Engineer: The target is a bacterial protein of the cytidine and deoxycytidylate deaminase zinc-binding region family: MGALLVKDKMIISDGYNGTPAGFENVCEDENNVTKPYVLHAEANAITKVAASSNSSKGATIYVTSSPCIECAKLIIQSGIKRVVYSENYRIADGCELLKRAGIIVDYIDLNE

The starting nanobody is: QLQLVESGGGLVQAGGSLRLSCTASGFTFLMGWFRQGPGKEREFVASIIVLFNIRYYADSVKGRFTISRDNAKNTLYLQMNSLKSEDTAVYYCATSNSRRMRFDDPGYYDYWGKGTRVTVSS

Co-folded model of the target and the binder:
């Protein structure tokens, strides 16, 4: 599960599912339930830009799985204008929200 | 540890085509082609971010060159069409495992092949 932010021929950020800096990098608890403080790849990529001198305004985000609705909210509010994904998420509500917000949503087949 | 081996260079007439290959011995995230002409600095040609199939081209080669990858063979290709004398150079395959990178800057690439020479005669 990964995310990549690109603007002006530059990779301005990347992210993967994981715990915040300083936490143990194990996403599930002993019961195979995702820990509540695990960040999705999109959230990690976007928040790294916020901690940098770059801006995500006008950027394209590439994601391995279609965004969930929570990450779609972040994508909208960060000024990202295009989302490209390669695999469908089980719940497609995020993509519907992105389209309502006027964000370009594209699918790319990594096998072709 | 990671090794890159280019092949496919040679002599070709202007207007012709040539396909370069680069085989990697291990996992790669960002791969690119650079070239260096006589008395010139190494310049960006094309790159691919493998996981996302994101492809970038230098303006001088857009529409003429195509970067692609065969995942089964772990091989990067550069299809060069409509070749010009200005394309004469040693072509290098390169990879990066840096998280902070400009894909068009050779200083951000960590591993390099030995290069393959392309000569375009007029």
């Amino acid at each position: 599960m990964g995310a990549l932010l690109v603007k002006d021929k530059m990779i301005i950020s990347d992210g993967y599912n994981g715990t915040p800096a300083g936490f143990e990098n194990v996403c599930e608890d002993e019961n195979n339930v995702t820990k509540p403080y695990v960040l999705h790849a999109e959230a990690n990529a976007i928040t790294k830009v916020a901690a940098s001198s770059n801006s995500s305004k006008g950027a394209t985000i590439y994601v391995t799985s279609s965004p969930c609705i929570e990450c779609a909210k972040l994508i909208i509010q960060s000024g990202i204008k295009r989302v490209v994904y390669s695999e469908n998420y089980r719940i497609a509500d995020g993509c519907e929200l992105l389209k309502r917000a006027g964000i370009i949503v594209d699918y790319i087949d990594l096998n072709e | 540890q990671l090794q890159l081996v280019e092949s496919g260079g040679g002599l070709v007439q202007a207007g012709g085509s040539l396909r370069l290959s680069c085989t990697a011995s291990g996992f790669t995230f960002l791969m690119g082609w650079f070239r260096q002409g006589p008395g010139k600095e190494r310049e960006f040609v094309a790159s691919i971010i493998v996981l996302f199939n994101i492809r970038y081209y230098a303006d001088s080669v857009k529409g003429r060159f195509t970067i692609s990858r065969d995942n089964a063979k772990n091989t990067l290709y550069l299809q060069m069409n409509s070749l010009k004398s200005e394309d004469t150079a040693v072509y290098y395959c390169a990879t990066s495992n840096s998280r902070r990178m400009r894909f068009d800057d050779p200083g951000y690439y960590d591993y390099w092949g030995k290069g393959t020479r392309v000569t375009v005669s007029s």

How does it sit?

Analyst: It has no reliable placement on the target. All structures and outcomes here are computed predictions, not measurements. Numbering runs sequentially along each chain, without an antibody scheme.

Engineer: Consider R100E/M101A in the binder, where neither residue has a settled contact. Does it raise, lower or preserve predicted binding?

Analyst: It raises it greatly, and both swaps carry forward. Glu100 rests on target Ile12 and hydrogen-bonds to target Asn54, while Ala101 forms a backbone hydrogen bond with target Ile11. Pairing with that strand may anchor the loop, though neither swap can be credited alone.

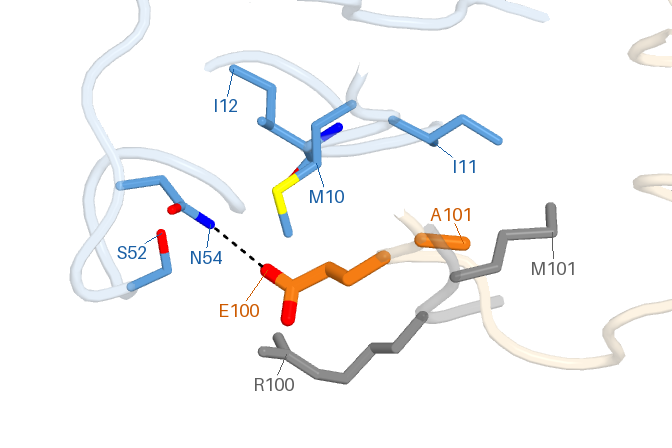
R100E/M101A near target Ile11, Ile12 and Asn54, with old side chains gray, new ones orange and target residues blue. Only one of the repeated predictions is pictured each time, with dashes for its possible hydrogen bonds; the text follows the consensus of the predictions, so the two can differ.

Engineer: Asp104 forms a salt bridge with target Lys9. Which way does predicted affinity move with D104W?

Analyst: Sharply downward, leaving no dependable pose. Losing the charge pair, adding bulk, or both could be responsible.

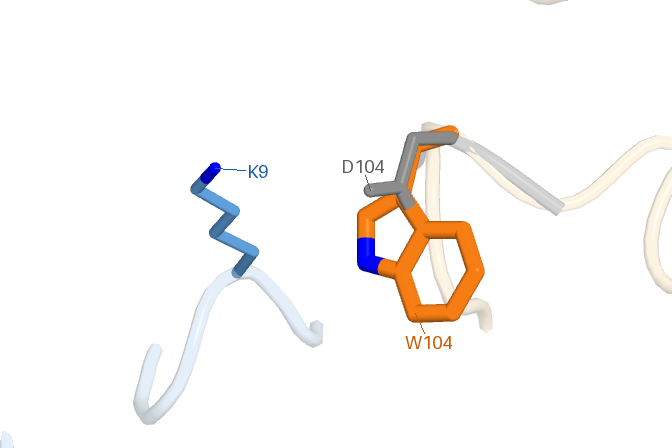
D104W near target Lys9.

Engineer: Phe52 lies against target Leu4, Tyr62, Val63 and Thr64, and Arg55 grazes target Glu112. Would F52L/R55Y make modelled binding worse or better?

Analyst: Far worse, with no settled placement. Lost aromatic packing is plausible, but the two effects can't be separated.

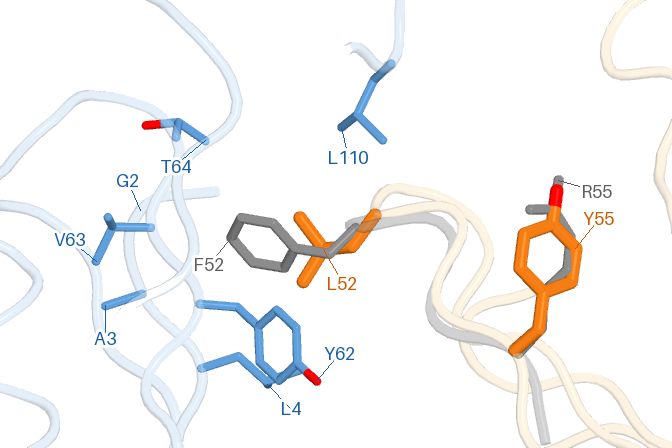
F52L/R55Y near target Leu4, Tyr62, Val63 and Thr64.

Engineer: Ala101 pairs with target Ile11, backbone to backbone. Briefly, A101I and predicted binding?

Analyst: It impairs it severely, and the pose becomes uncertain. A branched side chain probably crowds the paired backbones.

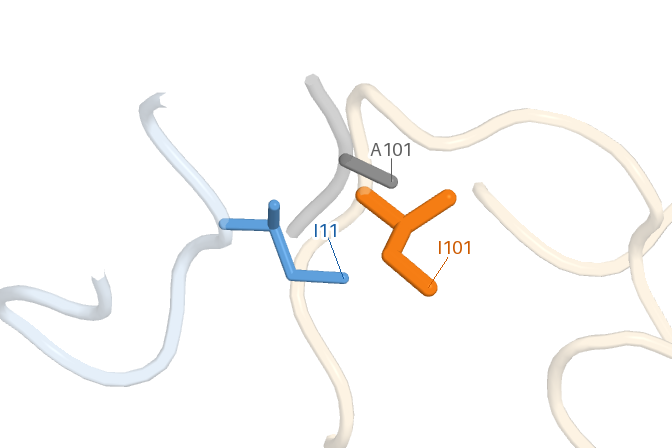
A101I near target Ile11.

Engineer: Arg99 makes a salt bridge with target Asp14. Does R99T raise, lower or preserve expected binding?

Analyst: It roughly preserves it. Threonine still touches Asp14, so the bridge seems dispensable. Without a gain, Arg99 stays.

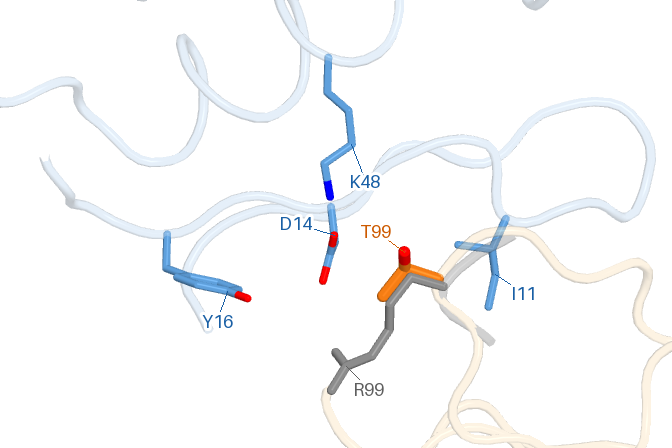
R99T near target Asp14.

Engineer: Phe103 contacts target Val6, Lys9, Met10 and Ile11, with a backbone bond to Lys9. Where does computed affinity go with R99V/F103E, which also replaces Asp14's partner?

Analyst: Far downward, with no trustworthy pose. Since position 99 tolerates threonine, a charge at 103 among hydrophobic neighbours is the likelier cause, though it isn't isolated.

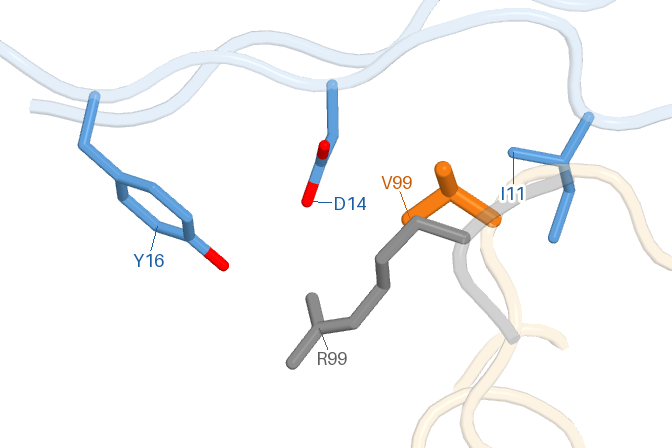
R99V overlaid on the earlier design's pose, near target Ile11, Asp14 and Tyr16.

Engineer: Arg102 hydrogen-bonds to target Asp8's backbone and leans on target Met10. Would R102L be predicted to bind worse or better?

Analyst: Worse. Leucine touches target Lys9 and Met10, but that apparently can't replace the hydrogen bond.

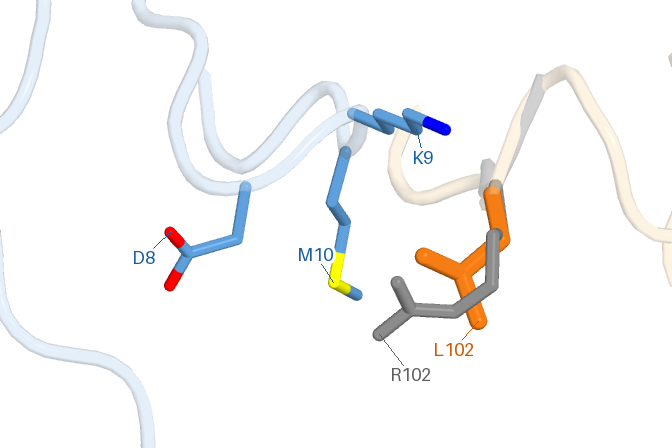
R102L near target Asp8, Lys9 and Met10.

Engineer: Back to Arg99, bridged to target Asp14. R99W and predicted binding?

Analyst: It impairs it. Tryptophan spreads over target Ile12, Ser13, Asp14 and Lys48, while binder Glu100 loses its contact with Ile12. The large ring may displace its neighbour.

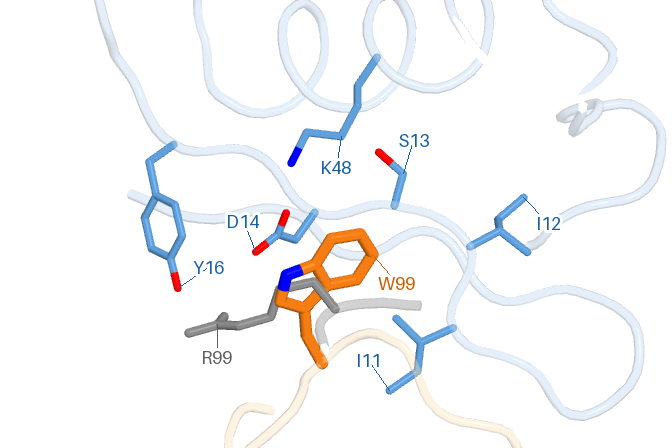
R99W near target Ile12, Ser13, Asp14 and Lys48.

Engineer: Binder Ile54 rests on target Tyr62. Consider I54V: is modelled binding raised, lowered or preserved?

Analyst: About preserved, so Ile54 stays. Nearby contacts rearrange, but valine still reaches Tyr62, which seems sufficient.

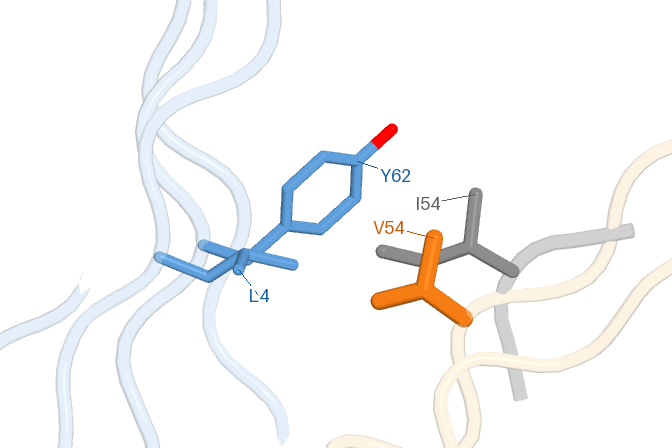
I54V near target Leu4 and Tyr62.

Engineer: Leu51 only brushes target Tyr16 and Leu110. Which direction does predicted affinity take with L51S?

Analyst: Upward, making this mutant the best design so far. Serine hydrogen-bonds to Tyr16. Binder Leu30 gains contact with target Ile11, and Phe52 shifts from target residues 62–64 toward Gly2. The new bond or this resettling could explain the gain.

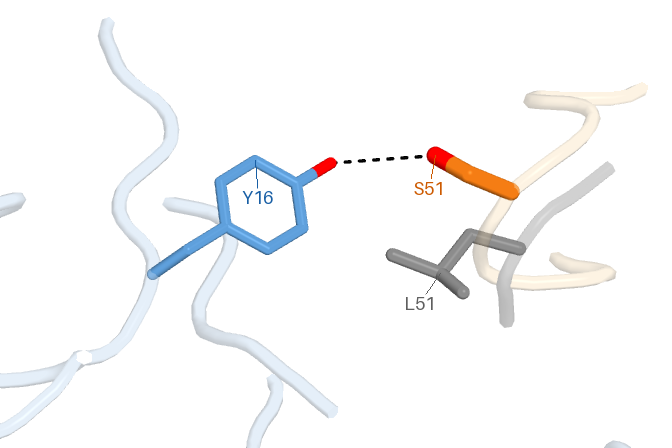
L51S near target Tyr16.

Engineer: Phe103 now contacts only target Lys9, including the backbone bond. Would F103V make expected binding worse or better?

Analyst: Better, and it carries forward. Valine keeps those contacts and adds target Ile11. Its beta-branched shape favors extended backbones, which may suit this pairing.

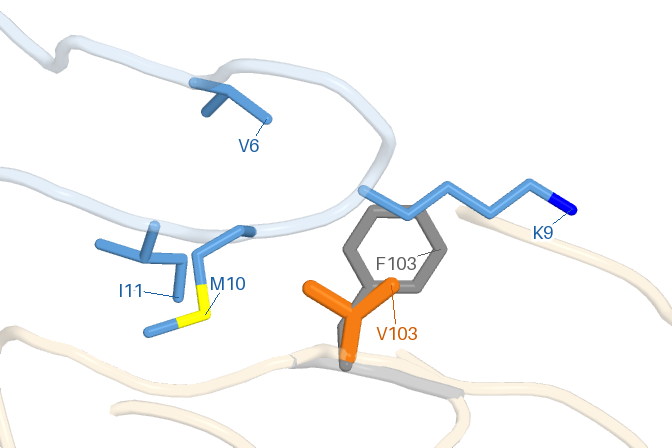
F103V near target Lys9 and Ile11.

Engineer: Phe29 sits against target Ile11. Briefly, F29R and computed binding?

Analyst: Little effect, so Phe29 stays. Arginine forms a salt bridge with target Asp14, but binder Arg99 loses its packing there, among other shifts. Gains and losses may cancel.

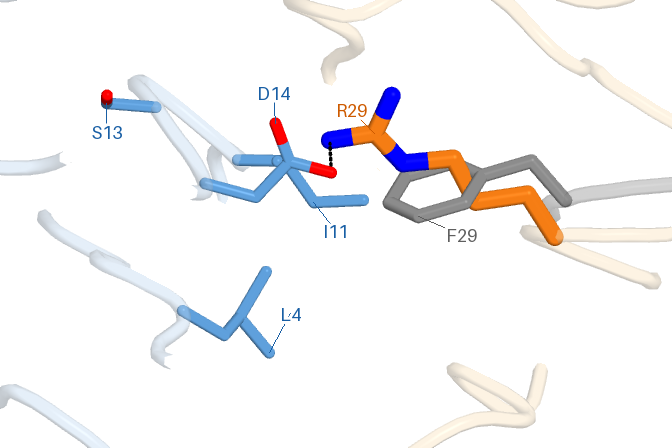
F29R near target Ile11 and Asp14.

Engineer: Glu100 touches target Ile12 and hydrogen-bonds to target Asn54. Does E100I raise, lower or preserve predicted binding?

Analyst: It roughly preserves it, and Glu100 remains. Isoleucine keeps the Ile12 contact without the hydrogen bond, suggesting that neither the bond nor the charge is essential.

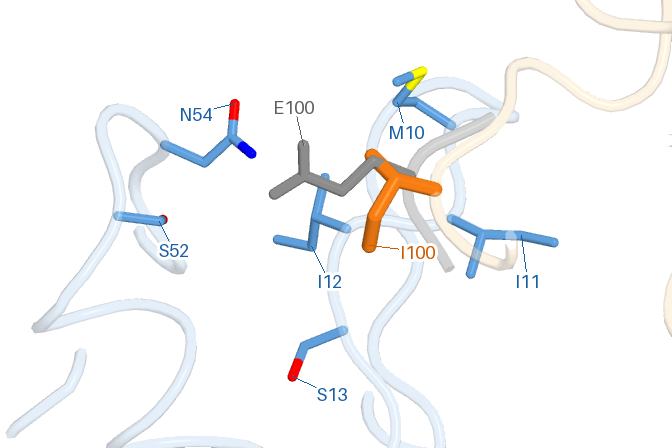
E100I near target Ile12 and Asn54.

Engineer: Ala101 still meets target Ile11 through its backbone. Which way does modelled affinity move with A101E?

Analyst: Steeply downward. Glutamate keeps the bond and adds packing against Ile11, so the contacts alone don't explain it. Its size or a partly buried charge may be costly.

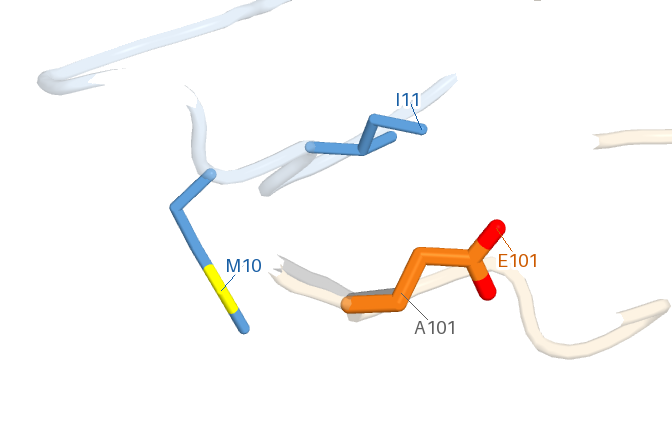
A101E near target Met10 and Ile11.

Engineer: Phe52 now covers target Gly2, Ala3, Leu4 and Tyr16. Would F52I be expected to bind worse or better?

Analyst: Worse. Isoleucine meets target Met1, Leu4 and Tyr62 instead. Despite new contacts elsewhere, a flat ring seems to fit this strand surface better.

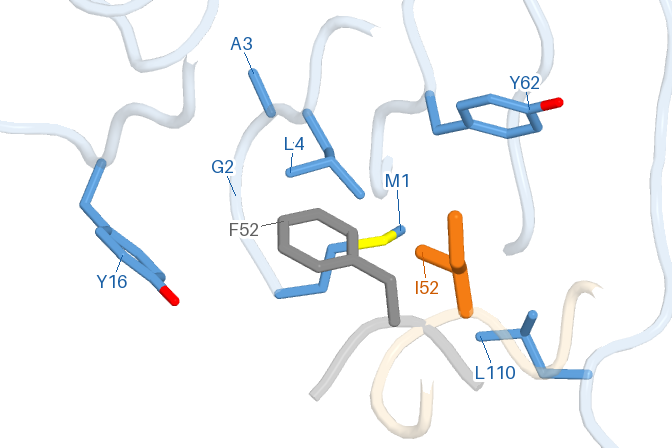
F52I near target Met1, Gly2, Ala3, Leu4, Tyr16 and Tyr62.

Engineer: And A101R, at that backbone link to target Ile11? What does it do to predicted binding?

Analyst: It impairs it greatly. Arginine keeps the bond and touches Ile11, but binder Phe29, Arg99 and Glu100 all lose packing. With isoleucine and glutamate also faring badly, size looks like the shared problem.

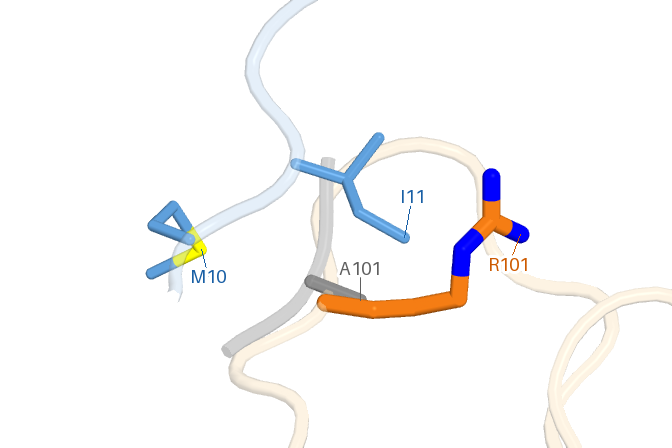
A101R near target Met10 and Ile11.

Engineer: Ser51's contact with target Tyr16 is marginal, and Glu100 meets target Ile12 and Asn54. Does S51T/E100R raise, lower or preserve computed binding?

Analyst: It lowers it. Thr51 only skims Tyr16. Arg100 lies on Ile12 and bonds to its backbone instead of to Asn54, while binder Arg55 loses its bond to target Glu112's backbone. Either swap could be responsible.

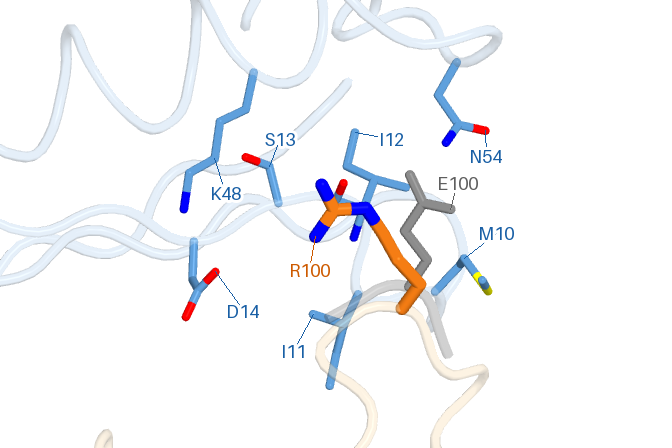
E100R near target Ile12 and Asn54.

Engineer: Ile49 contacts target Leu4 and Ile11. Where does predicted affinity go with I49V?

Analyst: It stays about level, so Ile49 remains. Valine keeps only the Leu4 contact, suggesting that reaching Ile11 from here adds little.

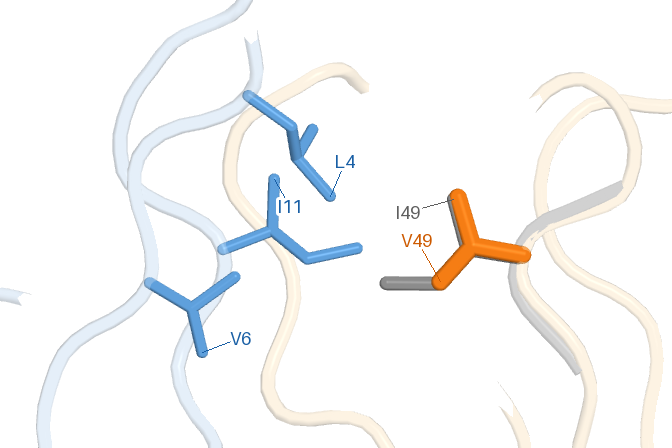
I49V near target Leu4, Val6 and Ile11.

Engineer: Which design is best overall?

Analyst: The one carrying L51S/R100E/M101A/F103V, which has a confidently modelled interface and far better predicted binding than the start: QLQLVESGGGLVQAGGSLRLSCTASGFTFLMGWFRQGPGKEREFVASIIVSFNIRYYADSVKGRFTISRDNAKNTLYLQMNSLKSEDTAVYYCATSNSREARVDDPGYYDYWGKGTRVTVSS

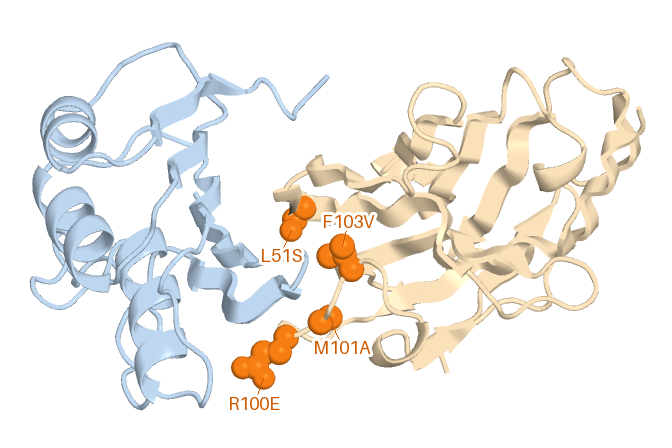
The whole final complex, with the target pale blue, the binder pale orange and side chains that differ from the start as orange spheres.

Engineer: What does this target want from a binder?

Analyst: The predictions favor a loop whose backbone pairs with target Ile11 and Lys9, using a small alanine at binder position 101 and valine rather than phenylalanine at 103. Alongside, they favor Arg102 bonding to target Asp8's backbone and Asp104 countering the charge of Lys9.

At a second patch, they favor aromatic Phe52 over target Gly2 to Leu4, with a small, polar Ser51 near target Tyr16. Other binder positions are more forgiving: 49 and 54 accept valine, 29 arginine, 99 threonine and 100 isoleucine.

They argue against larger side chains at 101, tryptophan at 99 or 104, leucine at 102, aliphatic replacements at 52 and, less certainly, a negative charge at 103.